The surface this antibody Fv covers is mostly helical: a patch of leucine, isoleucine and aromatic side chains ringed by acidic and basic residues, with a proline- and glycine-containing loop at one edge. It belongs to a bacterial bis(5'-nucleosyl)-tetraphosphatase (symmetrical), from Syntrophomonadaceae. Structures and binding changes here are all computer predictions, and no measurement has confirmed them.

Target sequence: MSRDYTGGINILRDRQQLIDIIKQRLSPNRWQHSLQVAETALQMAGQYELELEQVYLTALLHDYAKGLSGQELLRLAEENNLIEDEVDREVPDLLHAPVGAFLVKRDLGMKDEEVLIAISRHTLGSTKMSELDKIIYLADMIEPGRDFPGLERLKCLSFRDLDEAMLFGLESTIKYCLDRGRILHPRTIEARNYFLKIIKR
Starting antibody, heavy then light chain: VH: QVQLVQSGAEVKKPGSSVKVSCKASGGSYRDRGLRPSWVRQAPGQGLEWMGGIIPVVGHSNYAQKFQGRVTITADESTSTAYMELSSLRSEDTAVYYCARVGIGFGLDVWGQGTTVTVSS VL: DIQMTQSPSSVSTSVGDRVTITCRASQDISNNLAWYQQKPGKAPKLLIYDAKNLQSGVPSRFSGSGSGTDFTLTISTLQPEDFATYYCQQVRSLPRTFGGGTKVDIK

The predicted pose of the binder on its target:
């Protein structure tokens, strides 16, 4: 596909216009985060024969709903049947992934379902992750500004083996939740167990 | 491994433009999502970041100082990046480097540099 | 833009000495700092990325430390080939700004 790939977004024929819309929606710090995620994701993706324009676009869009309050996220999720577990109601910030995918489709007319799915999975993981999904999840976890035990190992794994990296990253998230007494979403546990099974094969 | 080879030295008059090329050899811009950056160094001065490009998507970023005068482009088919600086002044006299963004975003491979001299 | 302040601007020193160069960012850049070495007439060479990780082929006498806003490059036992100018660069935000450099000269 051409260098002007927009995922079929009709009202935006120019990639620069799309970038400007995303930039306006995000705070300056979140825009820098999204750029760093995109750059990190492209570095990882070169090894995996992915469509690099798709990777870049997904990374720029992944936090599209991050500026919304928990109350707004919950309202949109309820109105559009995006609630999958009661934990979504208790920790509504986790909804920015599925609500972001919904808004990118509704407001921007995104037609590339692979992009929408990757956005929706970038916080919790899934038992059905594509390579695009894994790369976006991991790039968000290892981009500059992160500091947690094992970050350097996760960076190394992310450039070596996506499945090993996913297992390590999901376990790091679980450990963080346990250490801080935070609610742990069941989807993350299911994803971790899935990756454990395929690594042990 | 990857080497970056730049075009030769140039002497320019004030008000003109210069276009410096940077060709990747021993690899391609698609390898590791190679992202050329441009850095200049005036005589006796430090390093100054000018901008960069992500060639696969054509997205360029520029330091504010050069916004409006610099254009950074890339041609994936030839593995060549370009930096064009317009409305040249004597203060633009410098060595211009291209470099690859590596893991951790450090510039891990550098071209040999292109001397641009702006004089009347 | 994130300002990078490097000190000292120069140091006169001898082979065998321990050399310490500091770099301060105007805002938190986490570990997103690179160190470069440049010899006259040559392109810079990456020494350290992510504040403390040695680039492949860089001697172990070089080390980096720090996070947040304050960073240090240390040369534990200076060698004759280490007389050069050293630069830090923040890589957290665009534009990717450099420090002003530190020239390490023979005493």
């Amino acid at each position: 596909m051409s260098r002007d790939y927009t995922g079929g977004i009709n009202i935006l024929r120019d990639r620069q216009q799309l970038i400007d819309i995303i930039k306006q929606r995000l705070s300056p710090n979140r825009w820098q985060h999204s750029l760093q995620v995109a750059e990190t994701a492209l570095q990882m993706a070169g090894q995996y024969e992915l469509e690099l324009e798709q990777v870049y676009l997904t990374a720029l869009l992944h936090d599209y709903a991050k500026g919304l309050s928990g109350q707004e996220l919950l309202r949109l999720a309820e109105e559009n049947n995006l609630i999958e577990d009661e934990v979504d109601r208790e920790v509504p910030d986790l909804l920015h992934a599925p609500v972001g995918a919904f808004l990118v489709k509704r407001d921007l007319g995104m037609k590339d379902e692979e992009v929408l799915i990757a956005i929706s999975r970038h916080t919790l993981g899934s038992t059905k992750m594509s390579e695009l999904d894994k790369i976006i999840y991991l790039a968000d976890m290892i981009e500059p500004g992160r500091d947690f035990p094992g970050l350097e190992r996760l960076k190394c794994l992310s450039f070596r083996d996506l499945d090993e990296a996913m297992l390590f990253g999901l376990e790091s998230t679980i450990k963080y939740c346990l250490d801080r007494g935070r609610i742990l979403h069941p989807r993350t546990i299911e994803a971790r167990n899935y990756f454990l099974k395929i690594i042990k094969r | 491994q990857v080497q970056l080879v730049q075009s030769g030295a140039e002497v320019k008059k004030p008000g003109s433009s210069v276009k410096v090329s940077c060709k990747a050899s021993g690899g391609s811009y698609r390898d590791r999502g190679l992202r050329p950056s441009w850095v200049r160094q005036a005589p006796g001065q430090g390093l100054e970041w000018m901008g960069g490009i992500i060639p696969v998507v054509g997205h360029s970023n520029y330091a504010q100082k050069f916004q409006g005068r610099v254009t950074i482009t890339a041609d994936e088919s030839t593995s060549t990046a370009y930096m064009e600086l317009s409305s040249l002044r004597s203060e633009d006299t410098a060595v211009y480097y291209c470099a690859r963004v590596g893991i951790g975003f450090g510039l891990d491979v550098w071209g040999q540099g292109t001397t641009v001299t702006v004089s009347s | 833009d994130i300002q990078m302040t490097q000190s000292p601007s120069s140091v006169s020193t001898s082979v065998g000495d321990r050399v310490t160069i500091t770099c301060r960012a105007s805002q938190d850049i986490s570990n997103n700092l690179a160190w470069y070495q440049q010899k006259p007439g040559k392109a810079p060479k990456l020494l350290i990325y992510d504040a403390k990780n040695l680039q492949s082929g860089v001697p172990s006498r070089f080390s980096g430390s720090g996070s947040g806003t304050d960073f240090t490059l240390t040369i534990s036992t200076l060698q004759p080939e280490d007389f050069a100018t050293y630069y830090c660069q923040q890589v957290r935000s665009l534009p990717r700004t450099f420090g002003g450099g530190t020239k390490v000269d023979i005493k």

Numbering runs sequentially along each chain as shown, not by an antibody scheme. In the starting model, the heavy chain's second CDR loop lies over target Arg15, Leu42, Leu52, Glu53 and Tyr56, while its third reaches Gln36, Glu39, Gln43 and Pro144. The light chain holds the loop around target Pro144 and Gly145 and pairs its Asp50 with target Lys155. This design is the first running best.

The first trial makes one edit, heavy-chain Arg32 to Leu, in the first CDR loop. Arg32 has no steady contact with the target. Evaluated for its effect on binding, the edit gets a predicted call of unfavorable, so Arg32 stays. The model places Leu32 too uncertainly for its contacts to be read, and they cannot explain the drop.

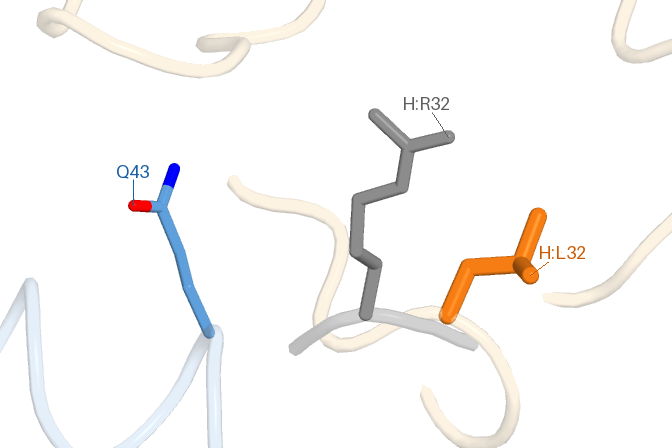
Heavy-chain Arg32 to Leu, with the variant laid onto the earlier design's pose: old side chain gray, new one orange, target Gln43 blue. These views use one predicted model apiece and draw its polar contacts as dashes; the text follows the consensus of the predictions, so the two can differ.

The second trial pairs two edits in the same loop, heavy-chain Arg30 to Ile and Arg35 to Lys. Arg30 only grazes target Gly46, whereas Arg35 lies against target Glu39 and Gln43. Once both are introduced, the antibody becomes a far weaker binder, by prediction, and the running best is unchanged. Again the modelled pose is too unsure to interpret, and the pair alone cannot say which edit is responsible.

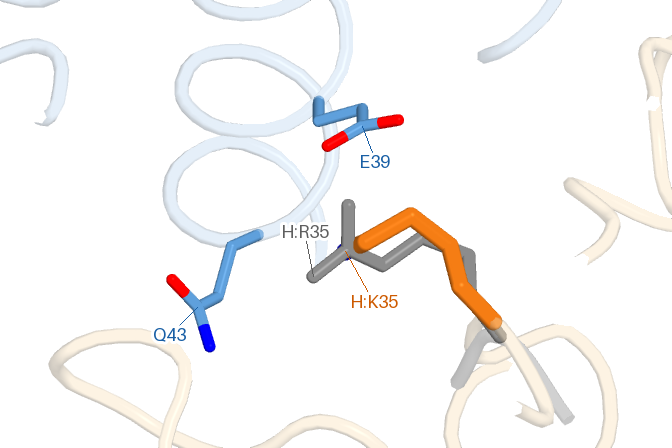
Heavy-chain Arg35 to Lys in the paired trial, with target Glu39 and Gln43.

The third trial makes heavy-chain Arg35 to Lys alone, at the residue resting on target Glu39 and Gln43. The binder bearing it is predicted to stick to the target as well as the running best, which is kept. Lys35 makes only light contact with Glu39, while light-chain Asn32 gains a hydrogen bond to the backbone of target Pro144. Lysine keeps the positive charge beside an acid, which may be why the swap is tolerated. The large loss in the previous trial therefore probably needs Ile30, alone or in combination.

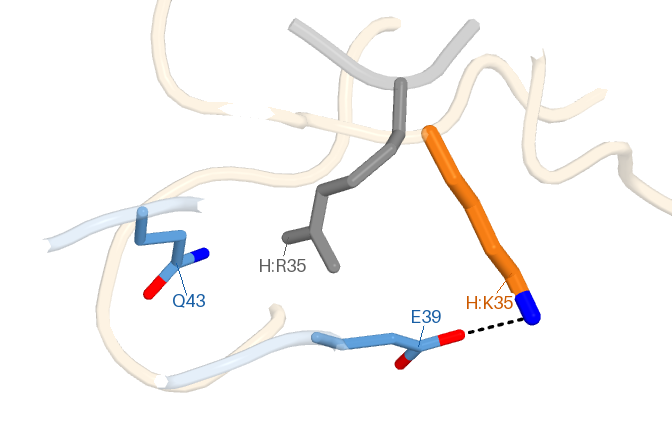
Heavy-chain Arg35 to Lys as a single edit, with target Glu39 and Gln43.

The fourth trial joins heavy-chain Arg32 to Asn with Val57 to Phe, the latter in the second CDR loop. Arg32 still lacks a steady contact; Val57 packs against target Arg15, Glu53 and Tyr56. Together the edits are predicted to make binding stronger, and both are carried forward. Phe57 keeps those neighbors and adds target Ile19 and Leu57, and the backbones of Val56 and Phe57 now hydrogen-bond to Arg15. Asn32 merely brushes Gly46. The larger aromatic ring plausibly fills more of the greasy patch, though the two edits are not separated.

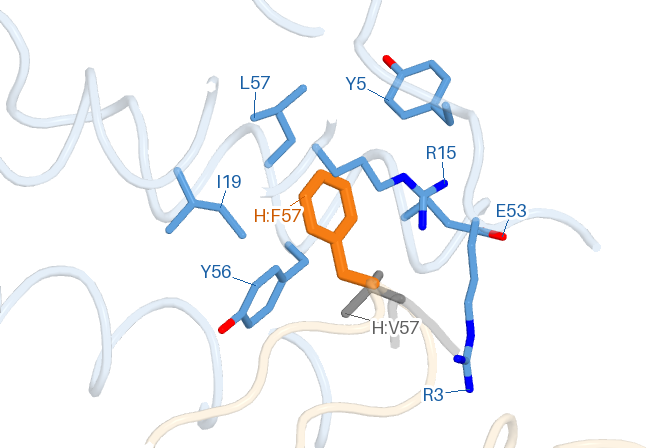
Heavy-chain Val57 to Phe, with target Arg3, Tyr5, Arg15, Ile19, Glu53, Tyr56 and Leu57.

The fifth trial combines heavy-chain Ile54 to Val with light-chain Asp28 to His. Ile54 packs on target Glu39 and Tyr56; Asp28, in the light chain's first CDR loop, touches nothing steadily. The model suggests that the pair leaves affinity for the target higher than before, so both edits join the running best. Val54 keeps the same two neighbors, and His28 forms a hydrogen bond with target Asp147. Histidine can bond to an acid that an aspartate would tend to repel, a likely but unisolated contribution.

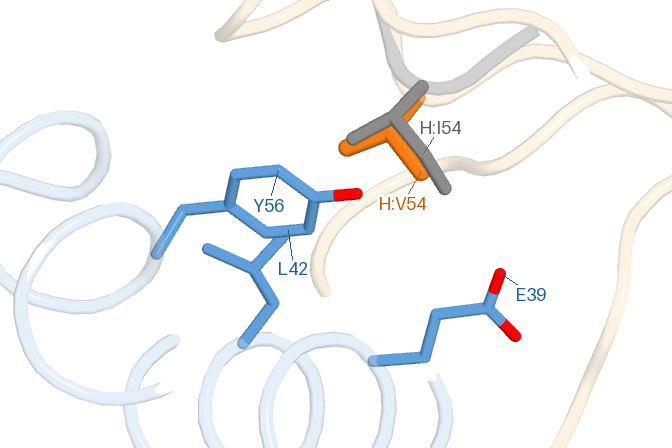
Heavy-chain Ile54 to Val, with target Glu39, Leu42 and Tyr56.

The sixth trial changes heavy-chain His59 to Tyr and light-chain Asn32 to Leu. His59 packs among target Ile19, Trp31, Leu35 and Tyr56 and hydrogen-bonds to Tyr56; Asn32 rests on target Pro144. Here is the call for the pair: predicted binding is down, and neither edit is kept. Tyr59 holds on to Ile19 alone, while Leu32 still covers Pro144. The bulkier tyrosine may fit this pocket less well than histidine, but the light-chain edit could also contribute.

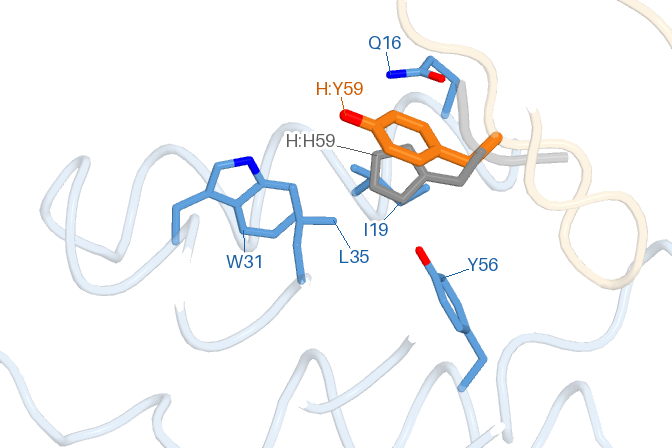
Heavy-chain His59 to Tyr, with target Gln16, Ile19, Trp31, Leu35 and Tyr56.

The seventh trial takes heavy-chain Val56 to Asp along with light-chain Ser93 to Lys. Val56 packs on target Leu42, Leu52 and Glu53, and its backbone hydrogen-bonds to Arg15; Ser93 grazes Gln32 and Gln36. Evaluated together, the edits draw an unfavorable call, again a prediction, and the running best stands. Asp56 keeps only the backbone bond, Lys93 settles on Gln32, and the salt bridge between heavy-chain Arg30 and target Glu53 disappears. A charged aspartate suits neither the leucines nor the nearby glutamate, a probable cause that this pairing cannot prove.

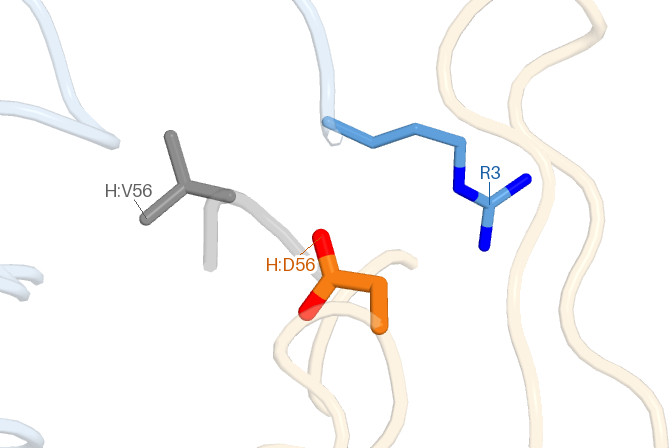
Heavy-chain Val56 to Asp, with the old binder laid onto the new pose and target Arg3 shown.

The eighth trial couples heavy-chain Arg30 to Lys with Gly58 to Asp. In the running best, Arg30 forms a salt bridge with target Glu53, and Gly58 lightly touches Arg15. Once the two are introduced, the antibody becomes neither a tighter nor a weaker binder, as far as the model can tell, and they are not adopted. Lys30 gives up the salt bridge and only skims Leu52, while Asp58 still just touches Arg15. Heavy-chain Glu76 also no longer crowds Glu53, and relief of that like-charge clash may offset the lost bridge.

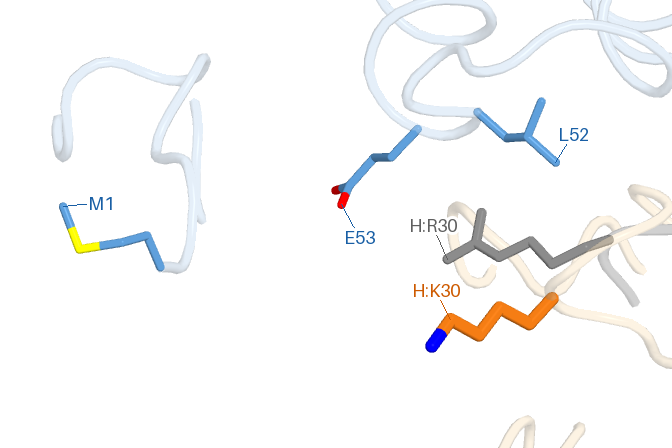
Heavy-chain Arg30 to Lys, with target Met1, Leu52 and Glu53.

The ninth trial is a single edit, heavy-chain Asn61 to Ser, at the margin of the second CDR loop, where Asn61 grazes target Leu35 and Glu39. The binder bearing it is expected to stick to the target as well as the running best, which remains in place. Ser61 keeps a faint touch on Leu35 only. With so little contact to begin with, a small polar swap probably has little to disturb.

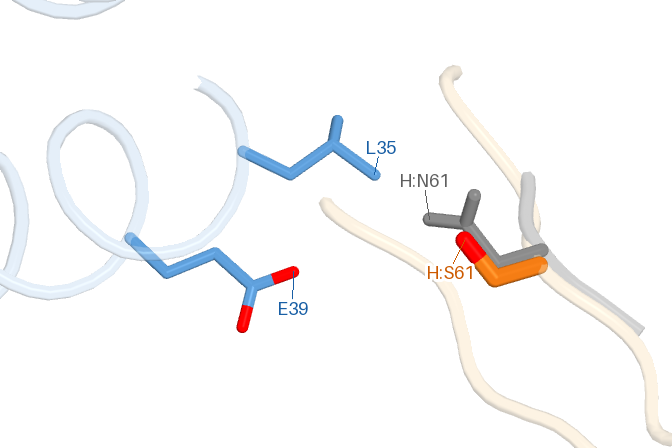
Heavy-chain Asn61 to Ser, with target Leu35 and Glu39.

The tenth trial tests heavy-chain Phe57 to Trp, at the ring packed on target Arg15, Ile19, Tyr56 and Leu57. The edit is predicted to make binding no different, and Phe57 is retained. Trp57 covers the same residues and adds Glu53, but Val56 loses its packing on Leu42 and His59 its packing on Tyr56. The extra bulk may simply trade one set of contacts for another.

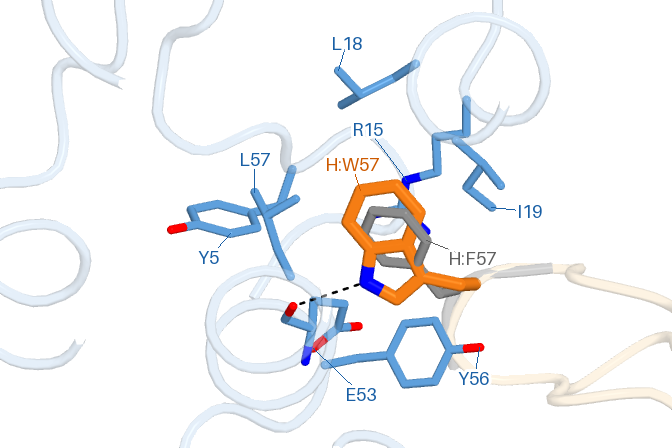
Heavy-chain Phe57 to Trp, with target Tyr5, Arg15, Leu18, Ile19, Glu53, Tyr56 and Leu57.

The eleventh trial pairs heavy-chain Asn32 to Arg with Phe105 to Ala, in the third CDR loop. Asn32 brushes target Gln43, while Phe105 packs on Glu39 and Pro144. The model suggests that the pair leaves affinity for the target lower than before, and the running best holds. Neither new residue makes a steady contact, and Val54 also loses Glu39. Alanine is too small to replace the phenylalanine ring, which likely accounts for some of the loss, although Arg32 changes at the same time.

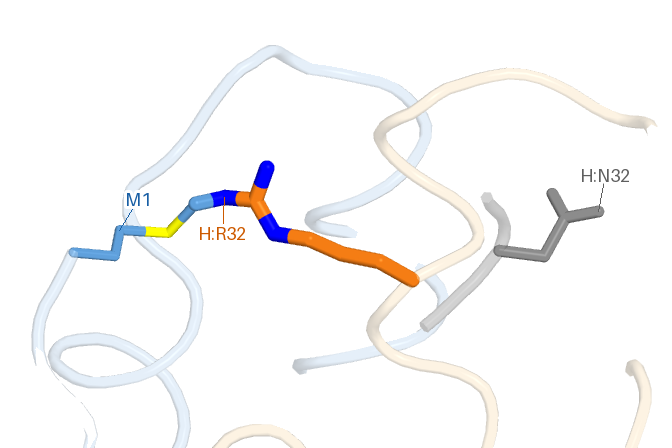
Heavy-chain Asn32 to Arg, with the old binder laid onto the new pose and target Met1 shown.

The twelfth trial returns to the aromatic position with heavy-chain Phe57 to Tyr; Phe57 sits on target Arg15, Ile19, Tyr56 and Leu57. Here is the call for this edit: predicted binding is flat, and Phe57 stays. Tyr57 keeps all four neighbors, adds Glu53, and hydrogen-bonds to the backbone of target Tyr5. The new bond brings no predicted gain, perhaps because burying a polar hydroxyl has its own cost.

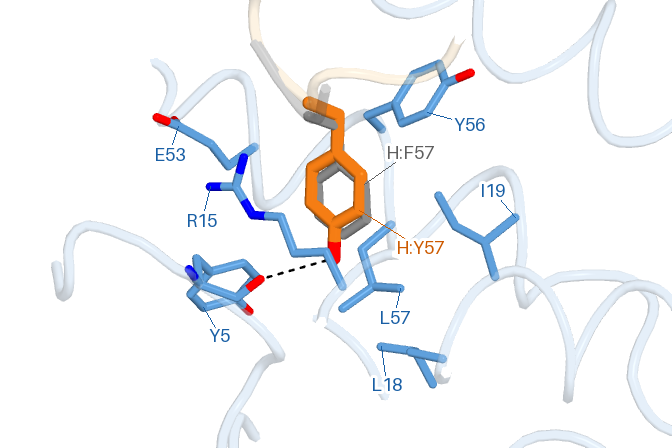
Heavy-chain Phe57 to Tyr, with target Tyr5, Arg15, Leu18, Ile19, Glu53, Tyr56 and Leu57.

The thirteenth trial makes heavy-chain Ile103 to Leu, in the third CDR loop, where Ile103 lightly touches target Gln43 and Phe159. Evaluated for its effect on binding, this edit earns a favorable call, still only a prediction, and Leu103 is carried forward. It now packs firmly on Phe159. Light-chain Arg92 gains a hydrogen bond to the backbone of target Arg146, while light-chain Arg96 loses its salt bridge with Glu39. The same greasy bulk in a different shape seems to meet the phenylalanine better.

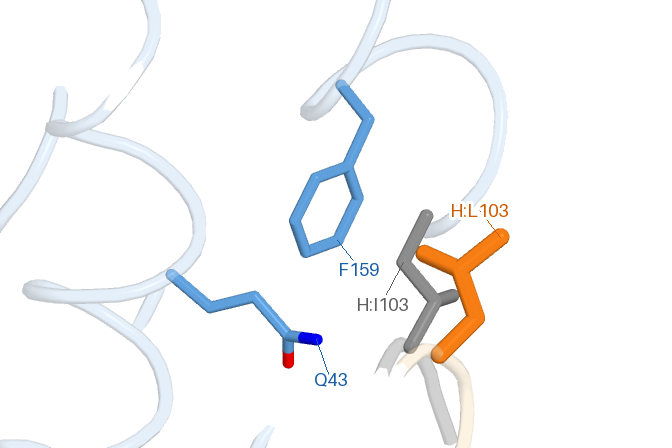
Heavy-chain Ile103 to Leu, with target Gln43 and Phe159.

The fourteenth trial swaps two neighbors in the first heavy-chain loop, Arg30 to Lys and Asn32 to Arg. Arg30 bridges to target Glu53; Asn32 brushes Leu42 and Gly46. Once both are introduced, the antibody becomes neither a tighter nor a weaker binder in the prediction, and the running best is unchanged. Lys30 has no steady contact, but Arg32 makes a salt bridge with Glu53 instead. One positive charge appears to stand in for the other.

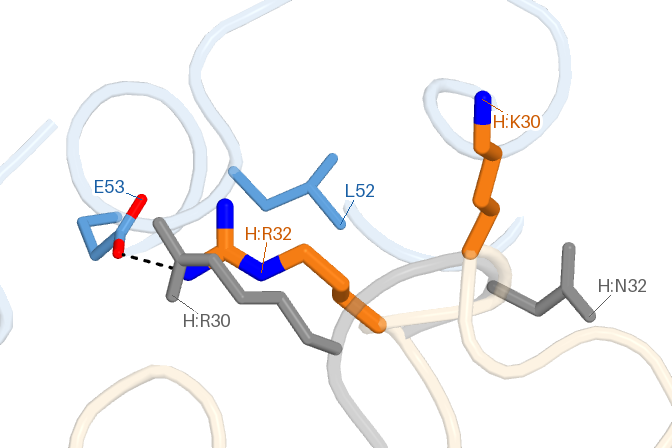
Heavy-chain Arg30 to Lys and Asn32 to Arg, with the old binder laid onto the new pose and target Leu52 and Glu53 shown.

The fifteenth trial repeats Asn32 to Arg beside a different heavy-chain edit, Tyr29 to Lys. Tyr29 has no steady contact, and Asn32 again brushes target Leu42 and Gly46. The binder bearing both is predicted to stick to the target worse than the running best, so neither is kept. Lys29 and Arg32 both lack steady contacts, and Arg30 loses its bridge to Glu53. Since an earlier pair lost that bridge without penalty, the contacts do not fully explain this result.

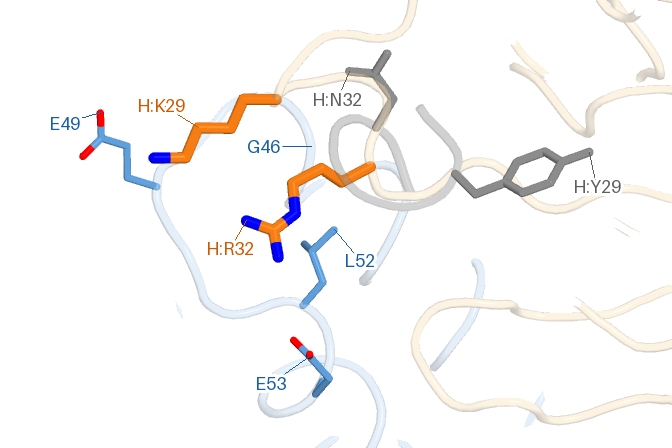
Heavy-chain Tyr29 to Lys and Asn32 to Arg, with target Gly46, Glu49, Leu52 and Glu53.

The sixteenth trial joins heavy-chain Asp31 to Arg with light-chain Leu94 to Thr. Asp31 makes no steady contact; Leu94 uses its backbone to hydrogen-bond to target Gln32. Together the edits are predicted to make binding weaker, and they are dropped. Arg31 just brushes Glu49 and Leu52, and Thr94 reaches Gln32 through its side chain instead. Light-chain Arg96 regains its bridge to Glu39, but Arg92 loses its bond to the backbone of Arg146. These mixed changes give no clear reason for the drop.

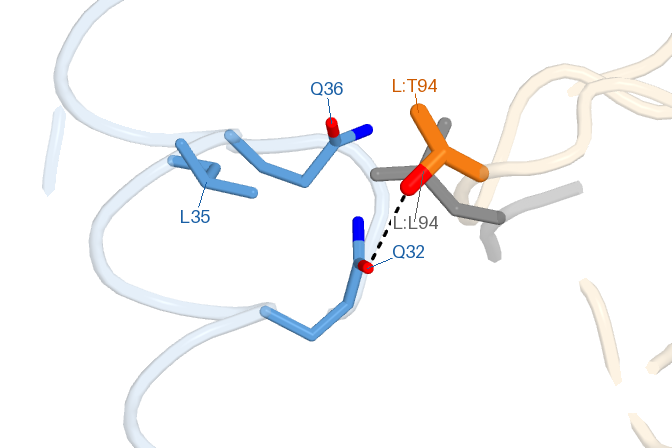
Light-chain Leu94 to Thr, with target Gln32, Leu35 and Gln36.

The overall best is thus the design from the thirteenth trial, carrying heavy-chain Arg32 to Asn, Ile54 to Val, Val57 to Phe and Ile103 to Leu, plus light-chain Asp28 to His. It is predicted to bind far better than the starting antibody.

Final antibody, heavy then light chain: VH: QVQLVQSGAEVKKPGSSVKVSCKASGGSYRDNGLRPSWVRQAPGQGLEWMGGIVPVFGHSNYAQKFQGRVTITADESTSTAYMELSSLRSEDTAVYYCARVGLGFGLDVWGQGTTVTVSS VL: DIQMTQSPSSVSTSVGDRVTITCRASQHISNNLAWYQQKPGKAPKLLIYDAKNLQSGVPSRFSGSGSGTDFTLTISTLQPEDFATYYCQQVRSLPRTFGGGTKVDIK

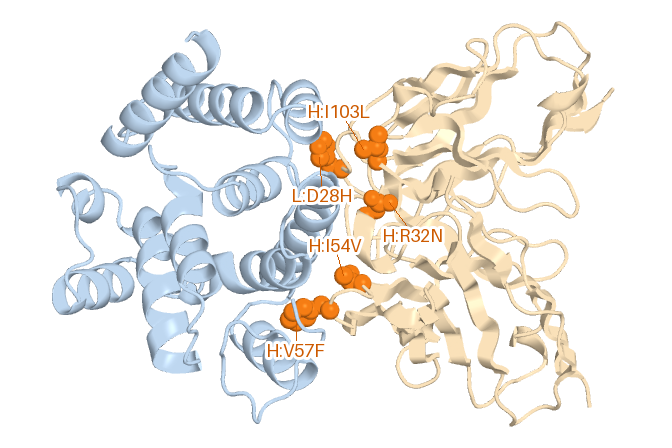
The whole final complex, with the target pale blue, the binder pale orange, and the side chains that differ from the start as orange spheres.

What this target wants, as far as the predictions go, is a greasy heavy-chain center with polar and charged contacts around it. Position 57 favors a large aromatic over target Arg15, Ile19, Tyr56 and Leu57; Phe, Trp and Tyr score alike there, though the original gain from valine came alongside another edit. Position 103 favors leucine against Phe159, the clearest single improvement. Position 56 appears to need a hydrophobic residue, position 59 histidine, and position 105 a large ring, but each of those losses came in a pair. Valine serves well at position 54.

Around that center, a positive charge at heavy-chain position 35 suits Glu39, as Arg or Lys. A bridge to Glu53 from position 30 or 32 looks useful but not essential. On the light chain, His28 probably helps by meeting Asp147, while Asp50 opposite Lys155 and Arg92 along the 144 to 146 loop are modelled contacts worth preserving, though neither was varied. The predictions advise against leucine at heavy-chain position 32 and cast suspicion on isoleucine at 30, an acid at 56 and alanine at 105. They also show that an added contact need not bring a predicted gain.